# Substitutions in a nanobody against Abiotrophia glutaredoxin

The starting design is a 119-residue nanobody (VHH) modelled against glutaredoxin from Abiotrophia.

Starting design: EVQLVESGGGVVQPGGSLRLSCAASGFPLFFAIMYWYRQAAGIERELIASILLNGKANYVDSVKGRFTISRDNSENTMYLQMNSLRAEDTGLYYCAATRFLGGILISYWGQGTLVTVSS

Target: MEKNITVYGKPNCPHCELTKAYLKAKDIQFNYIDVTVDAAALNSIQEHGYQQLPVVSINDFESAWSGHSVPALVRLAMWDGE

Modelled complex:
Amino acid sequence: MEKNITVYGKPNCPHCELTKAYLKAKDIQFNYIDVTVDAAALNSIQEHGYQQLPVVSINDFESAWSGHSVPALVRLAMWDGE
Amino acid sequence: EVQLVESGGGVVQPGGSLRLSCAASGFPLFFAIMYWYRQAAGIERELIASILLNGKANYVDSVKGRFTISRDNSENTMYLQMNSLRAEDTGLYYCAATRFLGGILISYWGQGTLVTVSS
Repeated sequence: MEKNITVYGKPNCPHCELTKAYLKAKDIQFNYIDVTVDAAALNSIQEHGYQQLPVVSINDFESAWSGHSVPALVRLAMWDGE
Repeated sequence: EVQLVESGGGVVQPGGSLRLSCAASGFPLFFAIMYWYRQAAGIERELIASILLNGKANYVDSVKGRFTISRDNSENTMYLQMNSLRAEDTGLYYCAATRFLGGILISYWGQGTLVTVSS
């Protein structure tokens, strides 16, 4: 089962880089969106109530979190998608 | 202290023009993504235009070709030029800003300026 993972971030964001690095290290595919140049994306994370980058969305915000969250990333990496 | 203060609202006939201003104090505008919202009576606020950090503007379809967002960094002021105004453009117009502090999004709102389009 494929998960549609999107990471919302910006340039000069160390926590965004840490989150991307974790996903890459686990061979987890994801899309990356820079909210400073994408007004719709920025509006979307704010409408969902997030105020801290990065924001990670699974399947178009069916599940999501904000900030660099090692517990959330571990749960994602251990979840077999089945 | 951060403030956004709108001005330029007023009463205008259909087909007329107005230019709204949003003067910012307490932060440089070029560090923020800036927005115009409007709110008609009894309706939730509607995002109508935005200007990104790189100066790229976005508009909802109902105002495209009629409204132009811009900013003047030397005046620390954002503008909304409204042309070909219609009765349905009547409402309270707000400017808003989102700035980034590291990875944290910080939002500011103005108090609004009233635009009335009537015969």

CDR3 supplies much of the interface: the binder's Phe100 and Leu105 lie against target Leu42 and Leu53, while the loop's backbone hydrogen-bonds to target Lys10, Gln51 and Leu53. CDR1 and CDR2 meet the target between its Thr36 and Leu42.

All structures and binding changes here are computed predictions, not laboratory measurements. Numbering is sequential along each chain, and residues are the binder's unless assigned to the target.

1. What does p.Leu105Gly do, removing a side chain that rests against target Leu42, Ile45, Gln46, Gln51 and Leu53? It is expected to reduce affinity sharply. The variant cannot be placed reliably, probably because glycine leaves a largely hydrophobic patch uncovered and loosens the loop.

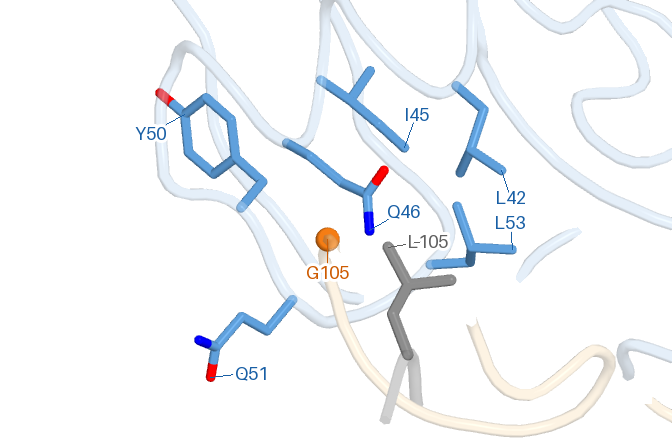
p.Leu105Gly overlaid on the parent's pose, with the old side chain gray, the new residue orange and target residues, including Leu42, Ile45 and Leu53, blue. The close-ups each come from a single predicted structure, whose polar contacts are dashed; some don't hold up in repeat predictions, and the text doesn't count them.

2. How does p.Phe100Asn + p.Ser107Thr fare? Phe100 contacts target Lys10, Val35, Thr36, Leu42 and Leu53, while Ser107 grazes target Gln46. Predicted affinity falls steeply, and no dependable pose emerges. Losing the aromatic ring is a plausible cause, but the two effects are not separated.

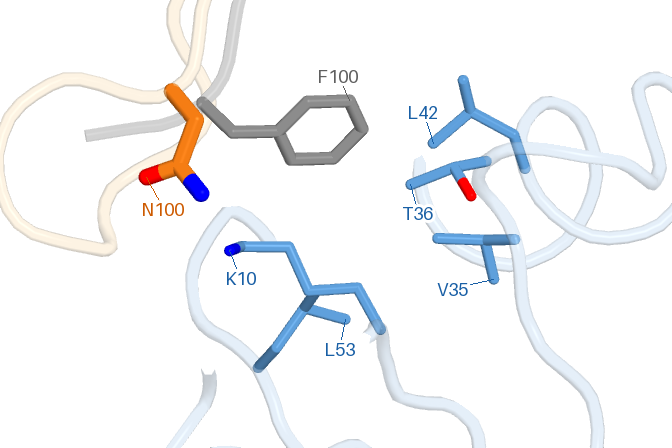
p.Phe100Asn overlaid on the parent's pose, near target Lys10, Val35 and Leu42.

3. What about p.Asn58Phe + p.Phe100Tyr? Asn58 only brushes target Ala39, and Phe100 occupies the patch just described. The pair is expected to reduce affinity greatly, leaving the binding mode uncertain. Either the tyrosine hydroxyl or the bulk at 58 may fit poorly.

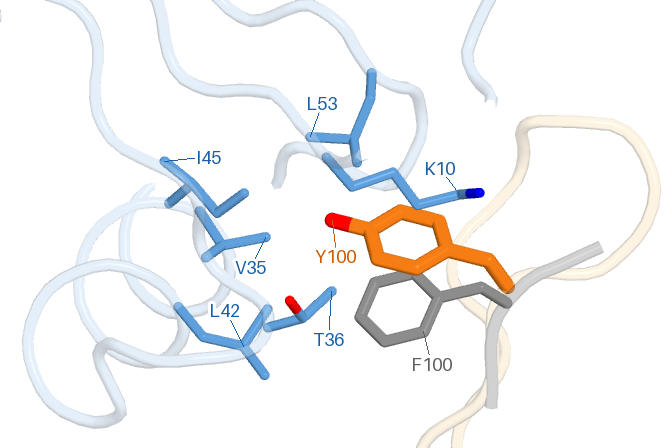
p.Phe100Tyr overlaid on the parent's pose, near target Val35, Leu42 and Ile45.

4. What follows from p.Ile33Val, which shortens a CDR1 side chain touching target Thr36 and Leu42? It is expected to enhance affinity, and the variant becomes the parent sequence. Val33 retains only target Leu42, Leu52 gains target Asp38, and Phe100 loses target Leu53. Less bulk may let the loops settle differently, though the contacts give no clear explanation.

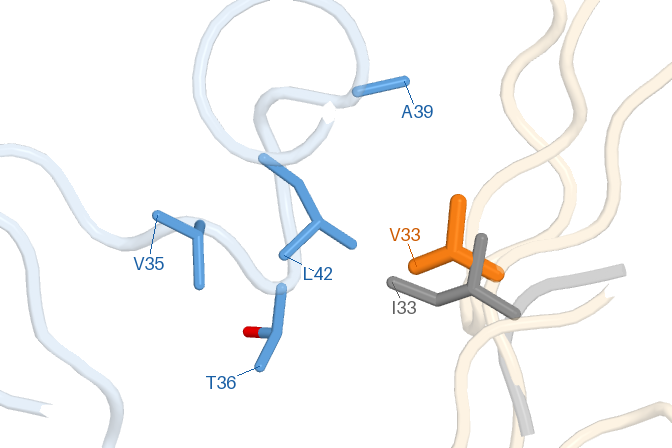
p.Ile33Val beside target Thr36, Ala39 and Leu42.

5. What happens with p.Leu52Asp + p.Phe100Pro? Leu52 in CDR2 lies along target Val37, Asp38 and Ala39, and Phe100 meets target Lys10, Val35, Thr36 and Leu42. A large loss of affinity is predicted, with no convincing placement. Aspartate could repel target Asp38, and proline could distort CDR3 while giving up its aromatic packing.

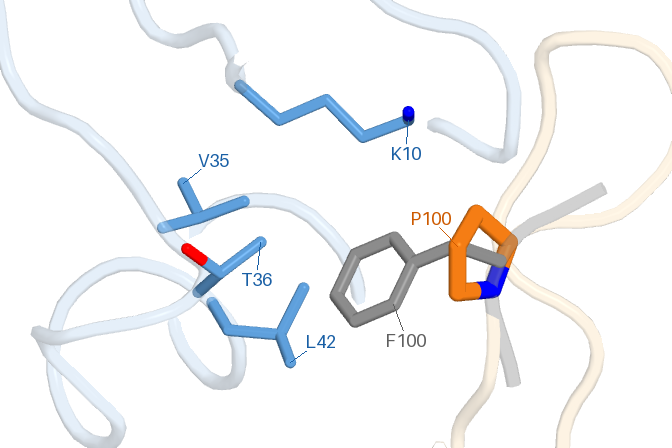
p.Phe100Pro overlaid on the parent's pose, near target Lys10, Val35 and Leu42.

6. And p.Val33Ala + p.Leu52Gly, where Val33 touches target Leu42 and Leu52 spans target Val37 to Ala39? Together they are expected to enhance affinity, and both enter the parent sequence. The new residues make only light contact, but Tyr35 now lies against target Ala39 and Asn43 and hydrogen-bonds to the former's backbone. The trimming may allow a closer approach, though neither substitution can be credited alone.

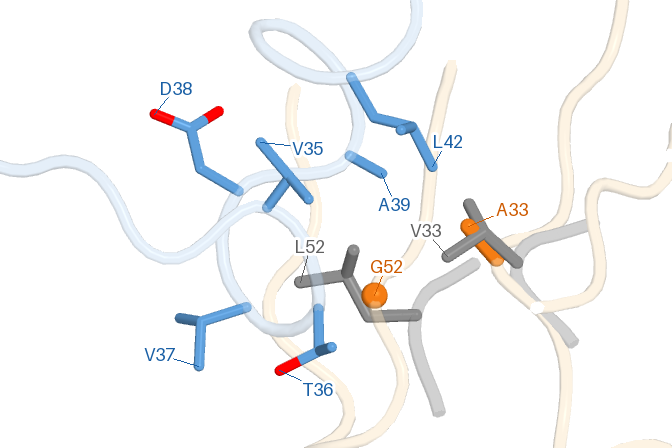
p.Val33Ala + p.Leu52Gly facing target Val37, Ala39 and Leu42.

7. What does p.Ser107Thr do alone, now that Ser107 hydrogen-bonds to target Gln46? It is expected to reduce affinity substantially. Threonine keeps that bond, but Phe100 loses target Thr36, and the backbone bonds from Gly102 to target Lys10 and Gly103 to target Leu53 disappear. The branched side chain seems to shift CDR3.

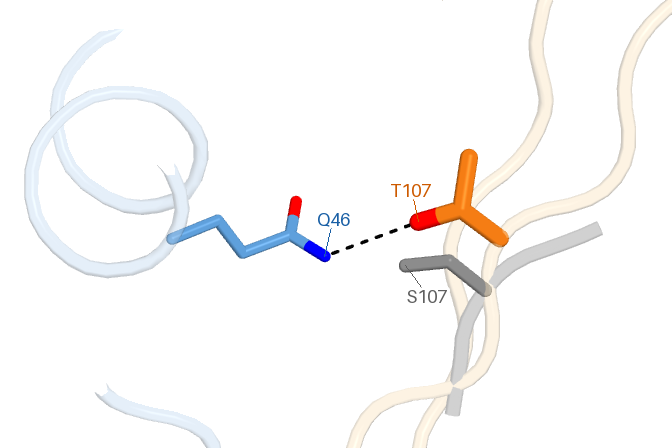
p.Ser107Thr beside target Gln46.

8. How does p.Ser50Asn affect a CDR2 position that sits against target Ala39? Modelled affinity drops far below the parent's, and the pose becomes uncertain. There may be too little room for the larger amide.

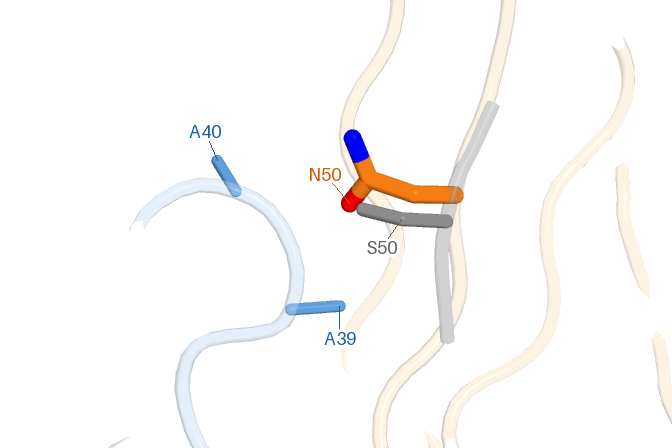
p.Ser50Asn near target Ala39 and Ala40.

9. What comes of p.Ile104Ser, at a CDR3 residue leaning on target Gln52? Affinity is expected to stay about the same, and the parent sequence is kept. Ser104 and the Gly103 backbone both hydrogen-bond to that glutamine, perhaps offsetting the lost packing.

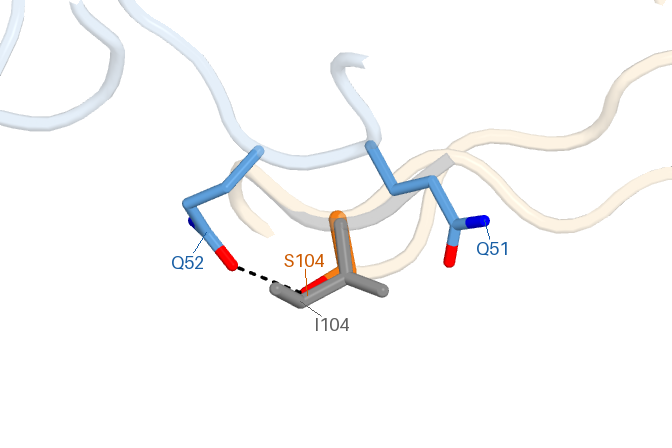
p.Ile104Ser beside target Gln51 and Gln52.

10. What if p.Asn54Leu replaces the CDR2 amide resting on target Val37? This is expected to reduce affinity severely, and no trustworthy pose is found. Although leucine might suit a valine neighbour, asparagine's polarity or backbone preferences may be needed to shape the loop.

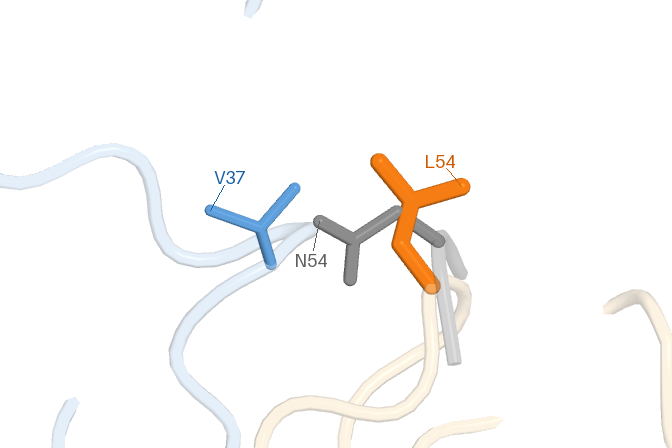
p.Asn54Leu beside target Val37.

11. Where does p.Ile51Val + p.Asn54Ile lead? Ile51 skims target Ala39, and Asn54 contacts target Val37. Computed affinity is much lower, with the orientation unresolved. This fits a preference for asparagine over hydrophobic residues at 54, although Val51 may contribute.

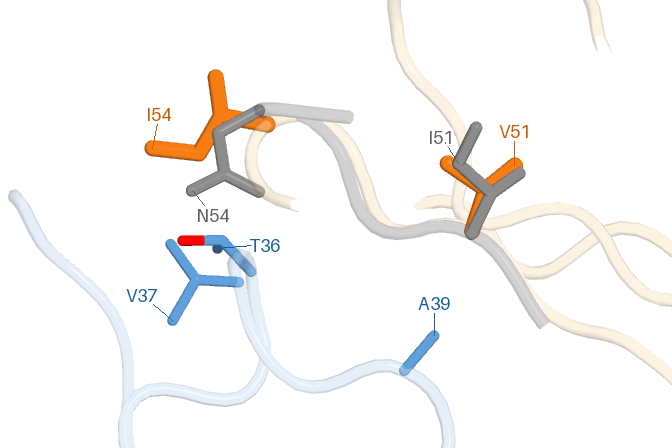
p.Ile51Val + p.Asn54Ile near target Thr36, Val37 and Ala39.

12. What is the effect of p.Gly52Ala + p.Lys56Tyr? Gly52 lightly touches target Thr36, Val37 and Ala39, and Lys56 just reaches target Val37. The variant is expected to reduce affinity markedly and has no reliable pose. Crowding at 52 or the exchange of lysine for a ring could disturb CDR2.

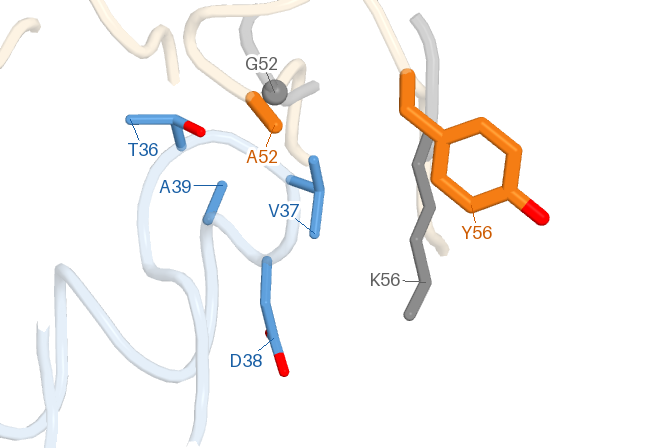
p.Gly52Ala + p.Lys56Tyr along target Thr36 to Ala39.

13. How does p.Phe100Gln + p.Ile104Gln compare? In this parent, Phe100 contacts target Lys10, Val35, Thr36, Leu42 and Leu53, and Ile104 meets target Gln52. Predicted affinity is far weaker, and the complex is poorly defined. Since position 104 tolerates polar serine, the missing phenylalanine is the likelier cause.

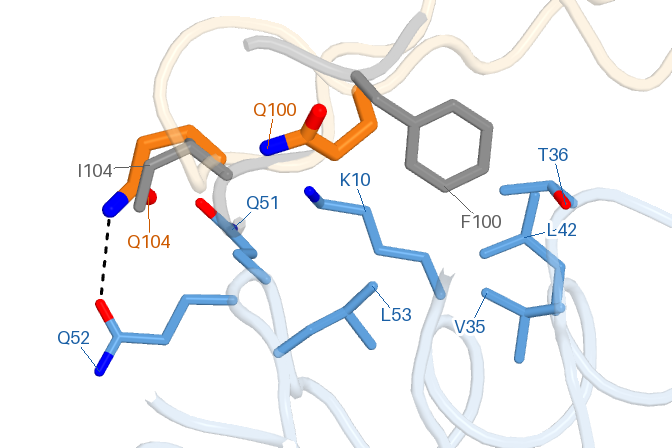
p.Phe100Gln + p.Ile104Gln among target Val35, Leu42, Gln52 and Leu53.

14. What does p.Leu105Gly do in the current parent, where leucine still covers target Leu42, Ile45, Gln46, Gln51 and Leu53? Again it is expected to reduce affinity sharply, with no credible placement. The changes at 33 and 52 apparently cannot replace this hydrophobic anchor.

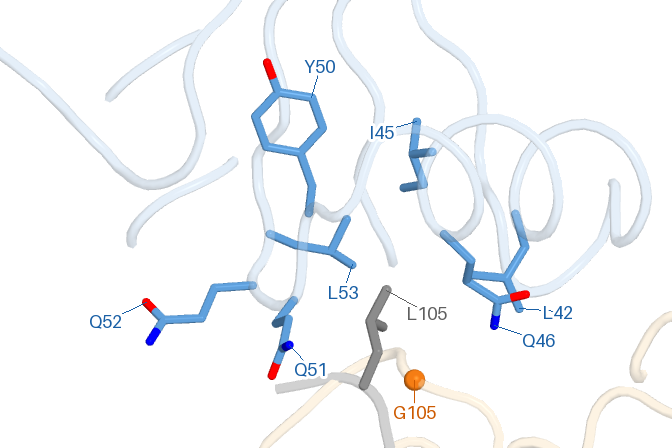
p.Leu105Gly facing target Leu42, Ile45, Gln46 and Leu53.

15. And p.Gly103Asn + p.Leu105Gly, which also changes a glycine whose backbone pairs with that of target Leu53? A large fall in affinity is expected. Asn103 hydrogen-bonds to target Gln51, Gly105 scarcely reaches target Gln46, Ile104 moves onto target Leu42 and Ile45, and Lys56 forms a salt bridge with target Asp38. Phe100 loses target Leu53, and Gly102 its bond to target Lys10. CDR3 appears to rearrange around the vacancy left by leucine.

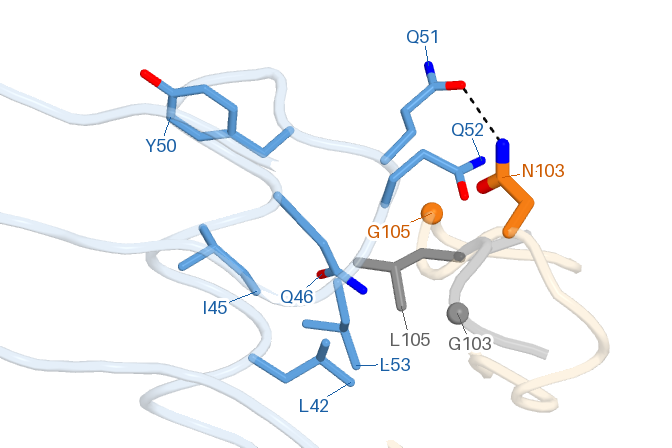
p.Gly103Asn + p.Leu105Gly near target Leu42, Ile45, Gln51 and Leu53.

16. What results from p.Lys56Gly, given lysine's glancing contact with target Val37? It is expected to reduce affinity greatly, and the pose is left in doubt. So slight a contact does not explain this; lysine may support CDR2's shape or offer favorable charge near target Asp38.

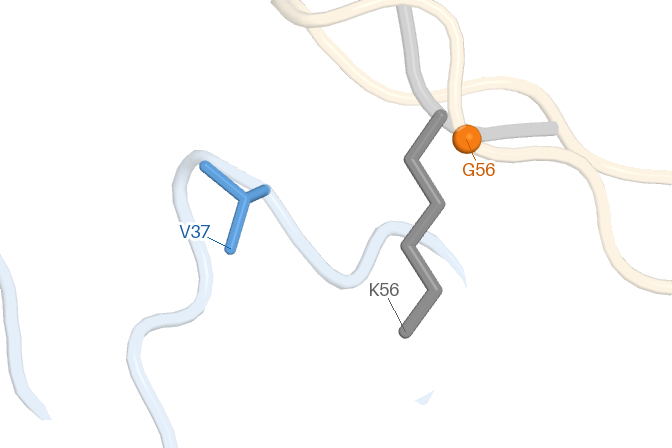
p.Lys56Gly beside target Val37.

17. How does p.Gly103Asn behave alone, at the backbone pairing with target Leu53? It is expected to enhance affinity and joins the parent sequence. Asn103 preserves the pairing, adds a hydrogen bond to that leucine's backbone and nestles against it, while Tyr35 gains a bond to the backbone of target Asn43. With Leu105 present, asparagine probably reinforces the existing loop arrangement.

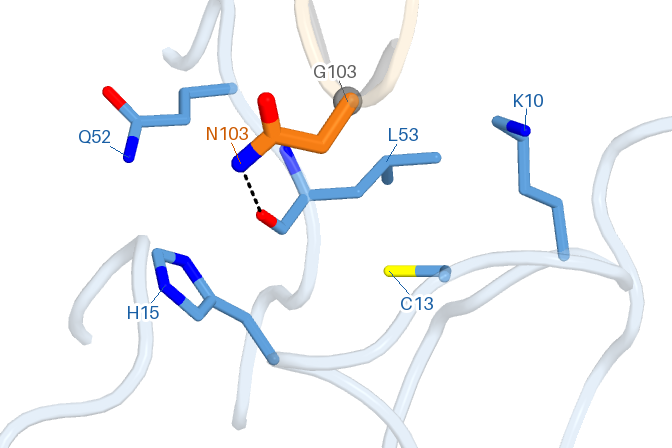
p.Gly103Asn among target Lys10, Cys13, His15 and Leu53.

18. What does p.Gly52Ala do by itself, where glycine brushes target Thr36, Val37 and Ala39? Predicted affinity is essentially unchanged, so Gly52 stays. Alanine rests against target Val37. Room for this methyl suggests that p.Lys56Tyr drives the loss in variant 12, although the parents differ at 103.

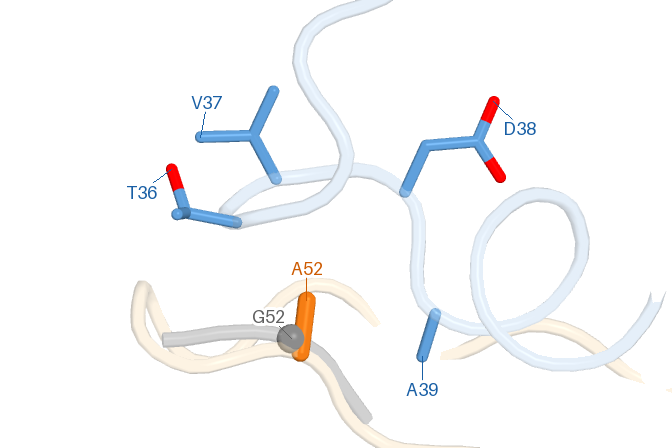
p.Gly52Ala along target Thr36 to Ala39.

The best design overall is variant 17, carrying p.Ile33Ala + p.Leu52Gly + p.Gly103Asn relative to the start. Together these are expected to enhance affinity greatly, and the interface is modelled with moderate confidence.

Final design: EVQLVESGGGVVQPGGSLRLSCAASGFPLFFAAMYWYRQAAGIERELIASIGLNGKANYVDSVKGRFTISRDNSENTMYLQMNSLRAEDTGLYYCAATRFLGNILISYWGQGTLVTVSS

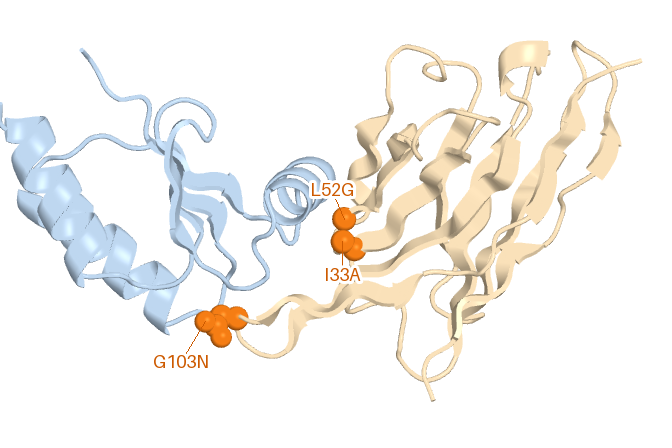
The final complex, with the target pale blue, the binder pale orange and side chains that differ from the start as orange spheres.

What does this target want from a binder? The predictions favor phenylalanine at 100 and leucine at 105, covering the hydrophobic surface around target Leu42 and Leu53. Hydrogen bonds secure CDR3: Gly102 to target Lys10, Asn103 to target Leu53, the Leu105 backbone to target Gln51, and Thr98 and Ser107 to target Gln46. Position 104 accepts isoleucine or serine.

Beside CDR3, they favor small residues, with alanine at 33, serine at 50 and glycine or alanine at 52, while Tyr35 and Tyr37 engage target Asn43. They argue against stripping Leu105, branching at 107, enlarging Ser50, making Asn54 hydrophobic or replacing Lys56. Every variant that replaces Phe100 also fares poorly in prediction, although each carries a second substitution.